The target is a winged helix-turn-helix transcriptional regulator from Oscillospiraceae.

Target sequence: MGQEVLDAFWKSNDRIYNENTLLYHRLARACGLPDCAFWLLYTLRSEEAPLTQTQLSEQLSLPKQTVNSALKKLVEEGVLRLEAADGNLKNKRVCLTEAGEAFLRRTVDRVFGVESAAAARLTEEERSALVALSQKLLDAFRAETEAFLQTAAIGD

Starting nanobody, numbered sequentially along its chain: DVQLVESGGGLVQPGGSLRLSCAASGFTFSLYVMGWFRQAPGKEREFIGSILSADGFTFYAVSEKGRFTISRDNSKNTLYLQMNSLRPEDTAVYYCAAAKTKRGGVFGYWGQGTLVTVSS

In silico complex, binder last:
């Protein structure tokens, strides 16, 4: 009993993260998409304005080559098109086609619906507390990581 | 500015039916996810279901078991809740809600509610 309580925090945190990752993988599969393409379209759909290829790479924290390969496949499939802006042929805007728009209405928009329905099961106070505690842990982890790397950088 | 006004509540006998409406203004209705919630006396507010803006895809709380149907008419800026086979435990104030477009997903605009009483 007491040992299970003392074990709980990091084990539970890891399990929650892994289960959330699995759920999104299953949603990506239900959309008929590999994970990279799913997250790319998810990110594009989340934004008001078109993103450039560079902005997508930055937001996804993925190498530009990886993002460009997924983009090329989605363009080839007729979901996306690339649009030069202000003469910049190397860092184009990523836009949905009409077919892509219809596809996202049946796929990513329904994933947003799952997220909204899940969040609606919490109170405002519970959502606020979840965000606040998650941020508090992240801030502490950043501080400890930076302190550690300062020491490790000397010992490289 | 944003207004959500529920109507159609009232007294109904067990086994009866009721249709609620929510008139929306002050935002582009067709771009918002719309939802229904209820709050019984002494209980937390409960999610009933939601309906997506574009294709009308619906989500229902697991507990609803097909008694309730959500629909929307974007040309009239109106959300509907059809409630069938009503039970005394369905007695609550029913709220219309809207979630902002885009990912962010939480219902941020609320109506004042309409009372539904299910009793003999």
């Amino acid at each position: 009993m007491g040992q299970e309580v003392l074990d709980a925090f990091w084990k539970s945190n890891d399990r929650i993260y892994n289960e959330n990752t699995l759920l999104y993988h299953r949603l990506a599969r239900a959309c008929g998409l590999p994970d990279c393409a799913f997250w790319l379209l998810y990110t594009l759909r989340s934004e008001e304005a078109p993103l450039t290829q560079t902005q997508l790479s930055e937001q996804l924290s993925l190498p530009k080559q990886t993002v460009n390969s997924a983009l090329k496949k989605l363009v080839e499939e007729g979901v996306l098109r690339l649009e030069a802006a202000d003469g910049n042929l190397k860092n184009k805007r990523v836009c949905l086609t009409e077919a892509g728009e219809a596809f996202l209405r049946r796929t990513v928009d329904r994933v947003f619906g799952v997220e909204s329905a899940a969040a609606a099961r919490l109170t405002e106070e519970e959502r606020s507390a979840l965000v606040a505690l998650s941020q508090k842990l992240l801030d502490a982890f950043r501080a400890e990581t930076e302190a550690f790397l300062q020491t490790a950088a000397i010992g490289d | 500015d944003v207004q959500l006004v529920e109507s159609g509540g009232g007294l109904v006998q067990p086994g009866g039916s009721l249709r609620l409406s929510c008139a929306a203004s002050g935002f582009t209705f067709s771009l918002y996810v719309m939802g229904w919630f209820r709050q019984a006396p002494g209980k937390e507010r409960e999610f009933i279901g939601s309906i997506l803006s574009a294709d009308g895809f619906t989500f229902y709380a697991v507990s609803e078991k097909g008694r309730f149907t959500i629909s929307r008419d974007n040309s009239k800026n109106t959300l509907y809740l059809q409630m069938n086979s009503l039970r005394p435990e369905d007695t609550a104030v029913y709220y219309c809600a809207a979630a902002k477009t885009k990912r962010g997903g939480v219902f941020g605009y609320w109506g004042q509610g309409t009372l539904v009483t299910v009793s003999s």

All structures and binding changes described here are computed predictions, not experimental observations.

Q: What happens with methionine in place of Arg103 and glutamine in place of Val106, both in the binder's CDR3?

A: The variant is predicted to bind far worse than the starting design, which remains the baseline. Arg103 originally hydrogen-bonds to target Tyr42, lies against Tyr42 and Phe112, and forms a salt bridge with Glu115, while Val106 grazes target Arg127. The variant has no reliable bound structure, and neither mutation can be blamed alone.

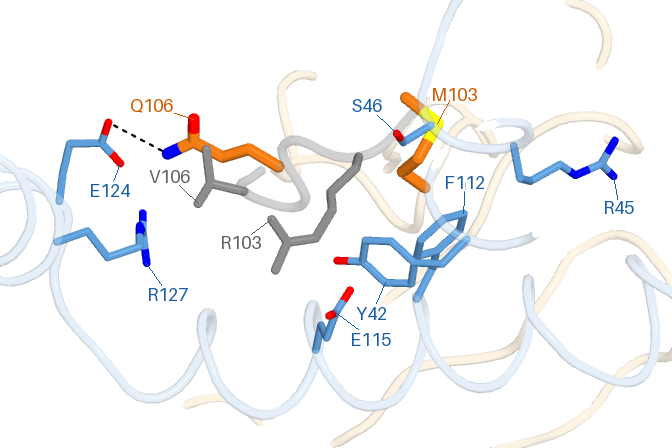
Methionine in place of Arg103 and glutamine in place of Val106, with old side chains gray, new ones orange, and target residues including Tyr42, Glu115 and Arg127 blue. In every panel, a dashed line is a polar contact in that particular model; the description keeps to bonds found in a majority of the models.

Q: How does the binder fare with tyrosine in place of Lys102 and tryptophan in place of Phe107, also in CDR3?

A: It scores far below the baseline. Tyrosine cannot keep the salt bridge from Lys102 to target Glu48, and tryptophan may be too bulky where Phe107 rests on target Ala120. Both explanations are inferences, since the model cannot place this variant reliably.

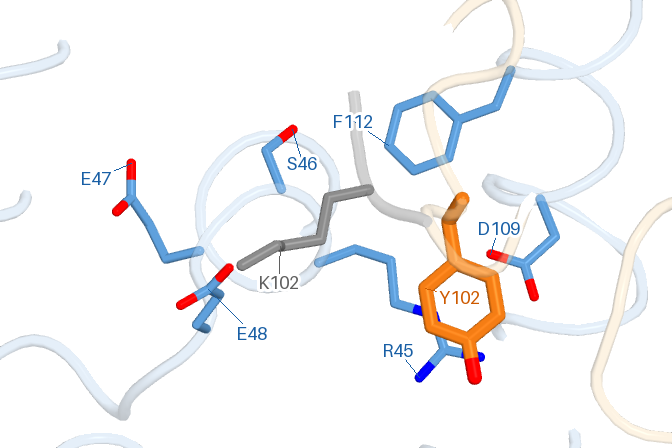
Tyrosine in place of Lys102, near target Arg45, Glu47 and Glu48.

Q: What about tyrosine in place of Phe107 alone?

A: This mutation is predicted to be strongly deleterious. It only adds a hydroxyl to the ring that meets target Ala120, yet no convincing complex emerges. That suggests this nonpolar spot tolerates extra polarity or size poorly.

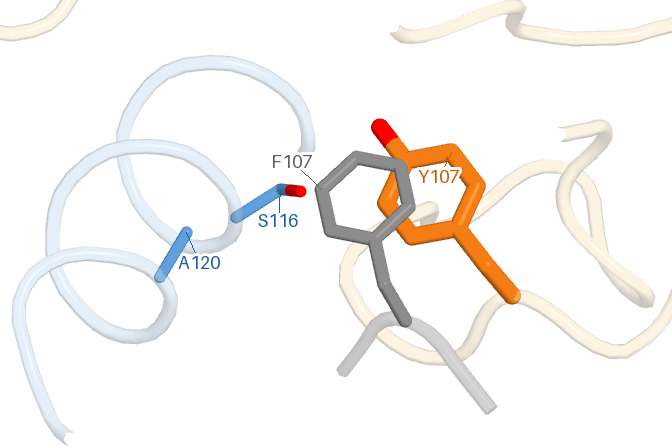
Tyrosine in place of Phe107, beside target Ser116 and Ala120.

Q: What follows from glutamate in place of Phe57 in CDR2, together with arginine in place of Lys102?

A: By the model, the variant is much less likely to bind, and its position on the target is uncertain. Binder Phe57 lies against target Arg110 in the baseline. Glutamate offers a complementary charge but removes the flat surface an arginine can rest on, which may matter more. The mutation at 102 keeps its charge, though its effect is not isolated.

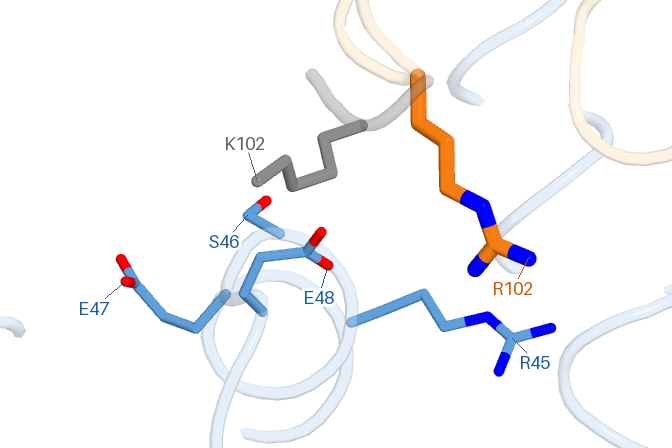
Arginine in place of Lys102, overlaid on the earlier pose near target Arg45, Glu47 and Glu48.

Q: How does CDR2 respond to tyrosine in place of Asp55 and aspartate in place of Phe57?

A: The variant underperforms badly in silico. The baseline holds target Arg110 through both a salt bridge from Asp55 and the ring of Phe57. With the acidic and aromatic roles exchanged, the model finds no dependable binding mode, so their arrangement probably matters.

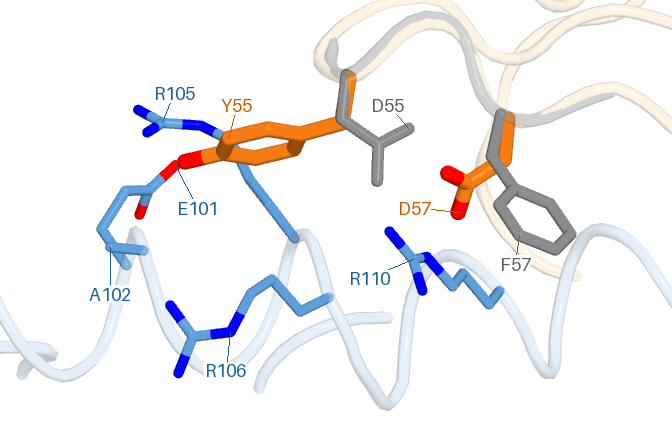
Tyrosine in place of Asp55 and aspartate in place of Phe57, overlaid on the earlier pose near target Arg105, Arg106 and Arg110.

Q: What does glutamine in place of Arg103 do by itself?

A: It is predicted to be neutral and is not carried forward. Gln103 still touches target Phe112 but gives up Tyr42 and Glu115, while binder Phe59 gains contact with target Arg110. The arginine's polar contacts therefore seem dispensable, which hints that their loss alone does not explain the first variant.

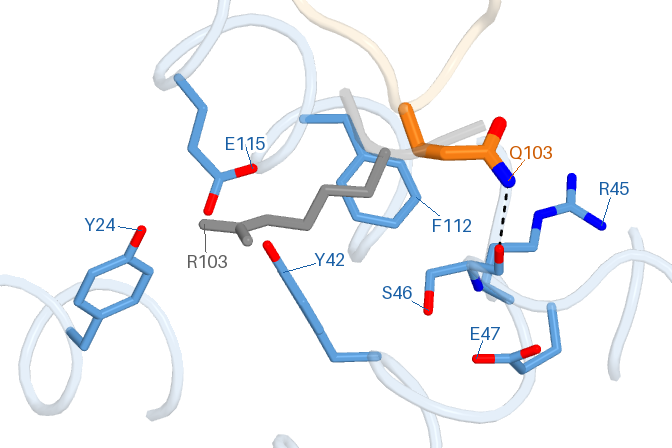
Glutamine in place of Arg103, among target Tyr42, Phe112 and Glu115.

Q: What is the effect of isoleucine in place of Val33, in CDR1?

A: The variant is predicted to bind better and becomes the baseline. Valine makes no lasting contact, whereas the larger isoleucine just reaches target Ser116. Meanwhile, target Glu115 loses its salbridge partner, binder Arg103, and gains a hydrogen bond from the backbone of binder Gly104. The benefit may come partly from CDR3 settling differently.

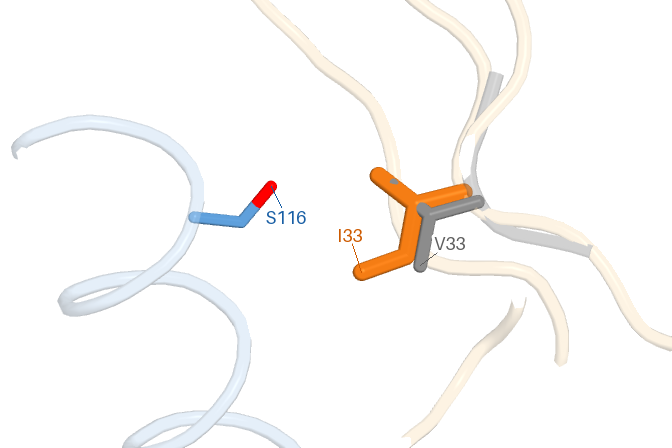
Isoleucine in place of Val33, with target Ser116.

Q: What comes of tryptophan in place of both Phe57 and Val106?

A: This pair scores far below the new baseline. There, Phe57 rests on target Arg110 and Val106 now sits against target Arg127. Tryptophan can pair well with arginine, but its double ring may crowd either site. Without a trustworthy structure, the two effects cannot be separated.

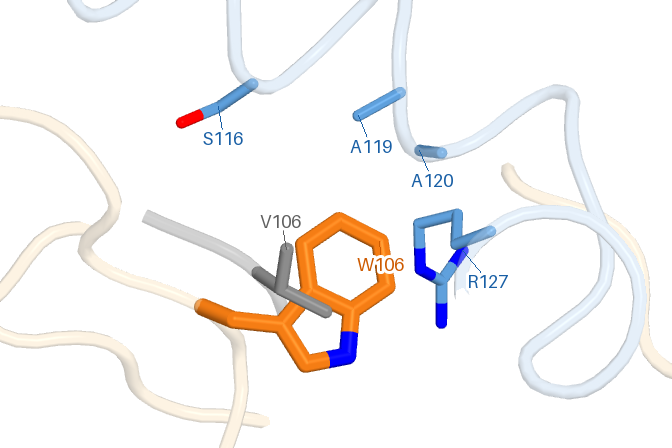
Tryptophan in place of Val106, near target Ala119, Ala120 and Arg127.

Q: And tyrosine in place of Gly105, in CDR3?

A: Predicted binding is far worse. The backbone of Gly105 hydrogen-bonds to target Ser116, and having no side chain probably lets it approach that helix closely. A large ring could block the approach or distort the loop, consistent with the model's failure to settle on a complex.

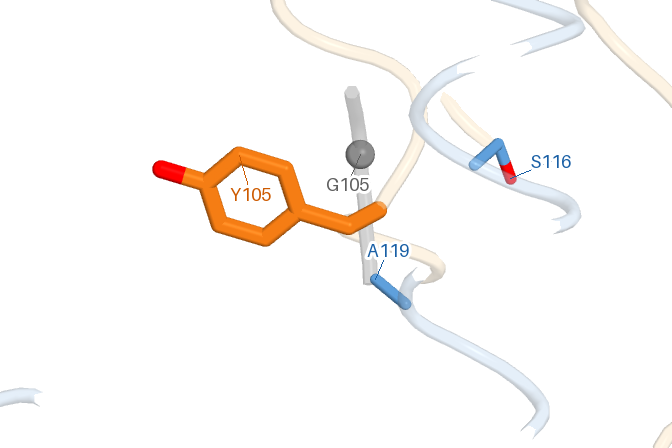
Tyrosine in place of Gly105, beside target Ser116 and Ala119.

Q: How do asparagine in place of Ser30, in CDR1, and isoleucine in place of Val106 perform together?

A: They outperform the baseline in silico, and both are carried forward. Neither residue at binder position 30 makes a persistent target contact. Ile106 meets target Arg127 as valine does, and its extra carbon may fit more snugly along the arginine's hydrocarbon stem. That is plausible, but neither mutation is tested alone.

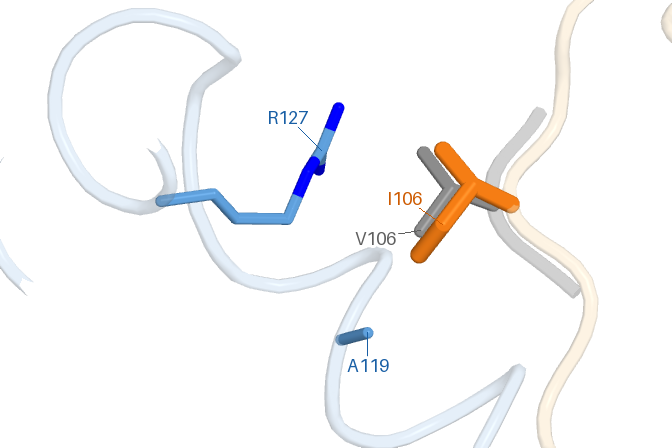
Isoleucine in place of Val106, with target Ala119 and Arg127.

Q: What happens with arginine in place of Asp55?

A: The model makes this variant much less likely to bind and gives it no clear placement. The mutation removes the salt bridge to target Arg110 and brings a positive charge toward a patch that also includes Arg105 and Arg106. Lost attraction and added repulsion are likely causes.

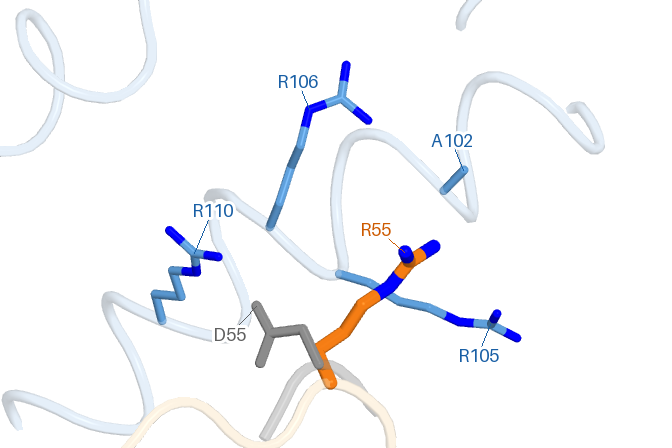
Arginine in place of Asp55, overlaid on the earlier pose near target Arg105, Arg106 and Arg110.

Q: What about leucine in place of Lys102 with glutamine in place of Phe107?

A: The combination is predicted to be highly deleterious, with no credible bound arrangement. In the current baseline, Lys102 hydrogen-bonds to the backbone of target Glu47, which a leucine side chain cannot do. Glutamine removes the ring covering target Ala120. Either could contribute, although the earlier tyrosine variant shows that position 107 is sensitive on its own.

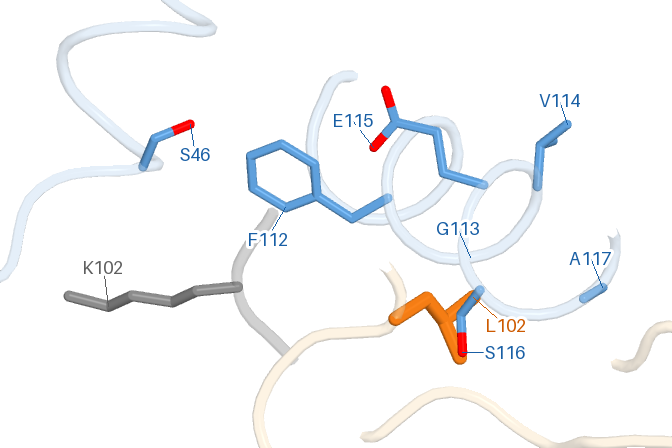
Leucine in place of Lys102, overlaid on the earlier pose with target Ser46, Phe112 and Glu115.

Q: How does aspartate in place of Gly105 compare with the baseline?

A: It scores below the baseline and is dropped. Asp105 only brushes target Ser116, losing the backbone hydrogen bond, and binder Gly104 loses its bond to target Glu115. Binder Arg103 regains interactions with target Tyr42, Phe112 and Glu115, but these apparently do not compensate. Both replacements at 105 point to a preference for glycine.

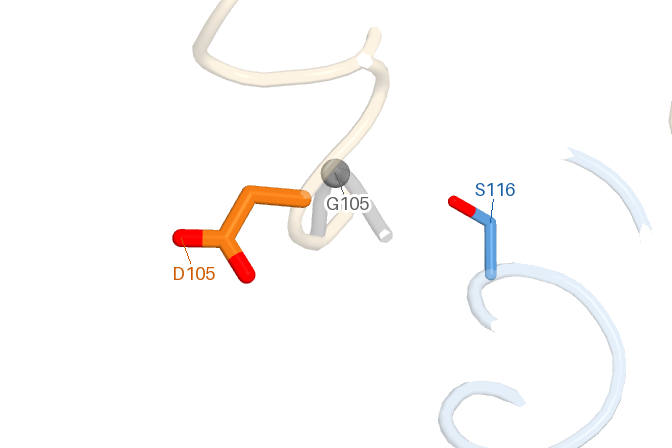
Aspartate in place of Gly105, beside target Ser116.

Q: What results from proline in place of Ser53, in CDR2, and glutamate in place of Arg103?

A: The variant is more likely to bind, by the model, and becomes the baseline. The contacts do not explain why. Position 53 has no stable target contact before or after, Glu103 gives up the arginine's packing against target Tyr42 and Ser46, and binder Gly104 loses its hydrogen bond to target Glu115. Proline might stiffen CDR2, but neither mutation can be credited separately.

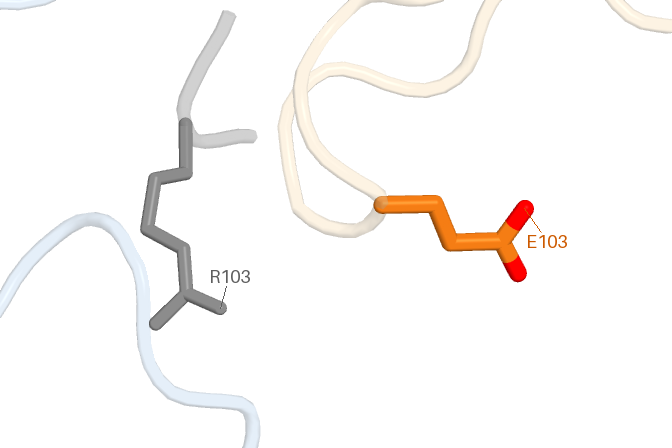
Glutamate in place of Arg103, with the earlier binder overlaid on the new pose and no target residue close enough to draw.

Q: What do leucine in place of Thr101 and arginine in place of Lys102 do in CDR3?

A: Together they are predicted to be beneficial, and both are kept. Thr101 has no consistent partner, whereas Leu101 lies against target Asp109 and Phe112. Lys102 by now only skims target residues 45 to 48, while Arg102 rests on Arg45 and hydrogen-bonds to the backbones of Arg45 and Glu47. These gains appear to outweigh two close pairings of like charges: binder Arg102 with target Arg45, and binder Glu103 with target Glu48.

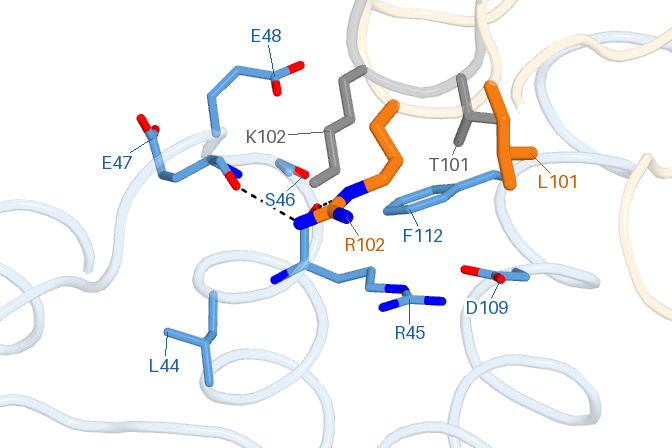
Leucine in place of Thr101 and arginine in place of Lys102, with target Arg45, Glu47, Asp109 and Phe112.

This last variant is the best overall, with a confidently modelled interface and far better predicted binding than the start. It carries Asn30, Ile33, Pro53, Leu101, Arg102, Glu103 and Ile106.

Final sequence: DVQLVESGGGLVQPGGSLRLSCAASGFTFNLYIMGWFRQAPGKEREFIGSILPADGFTFYAVSEKGRFTISRDNSKNTLYLQMNSLRPEDTAVYYCAAAKLREGGIFGYWGQGTLVTVSS

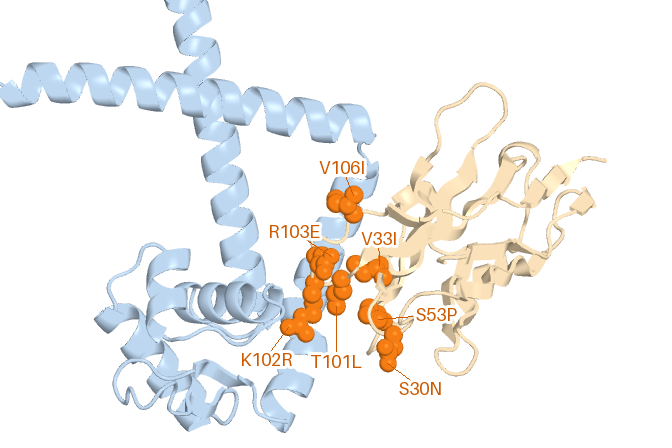
The final complex, with the target pale blue, the binder pale orange, and side chains that differ from the start as orange spheres.

The predictions favor a binder that covers the target's small helical residues with aromatic rings. Binder Phe59 covers Gly113, Val114 and Ala117, while Phe107 and the framework's Phe37 and Phe47 gather around Ala120. Of these rings, only Phe107 is tested, and even tyrosine is disfavored there. Target Arg110 appears best served by an acid at binder position 55 and phenylalanine at 57.

In CDR3, the predictions favor glycine at 105 for its backbone bond to target Ser116, with CDR1's Ile33 nearby. Evidence from paired mutations also supports medium-sized aliphatic side chains at 101 and 106, and arginine at 102 reaching the target's backbone. Position 103 need not be positive. The changes to avoid, by the model, are a positive charge at 55, a side chain at 105, replacement of Phe107 and, less certainly, acids at 57 or tryptophan at 57 and 106.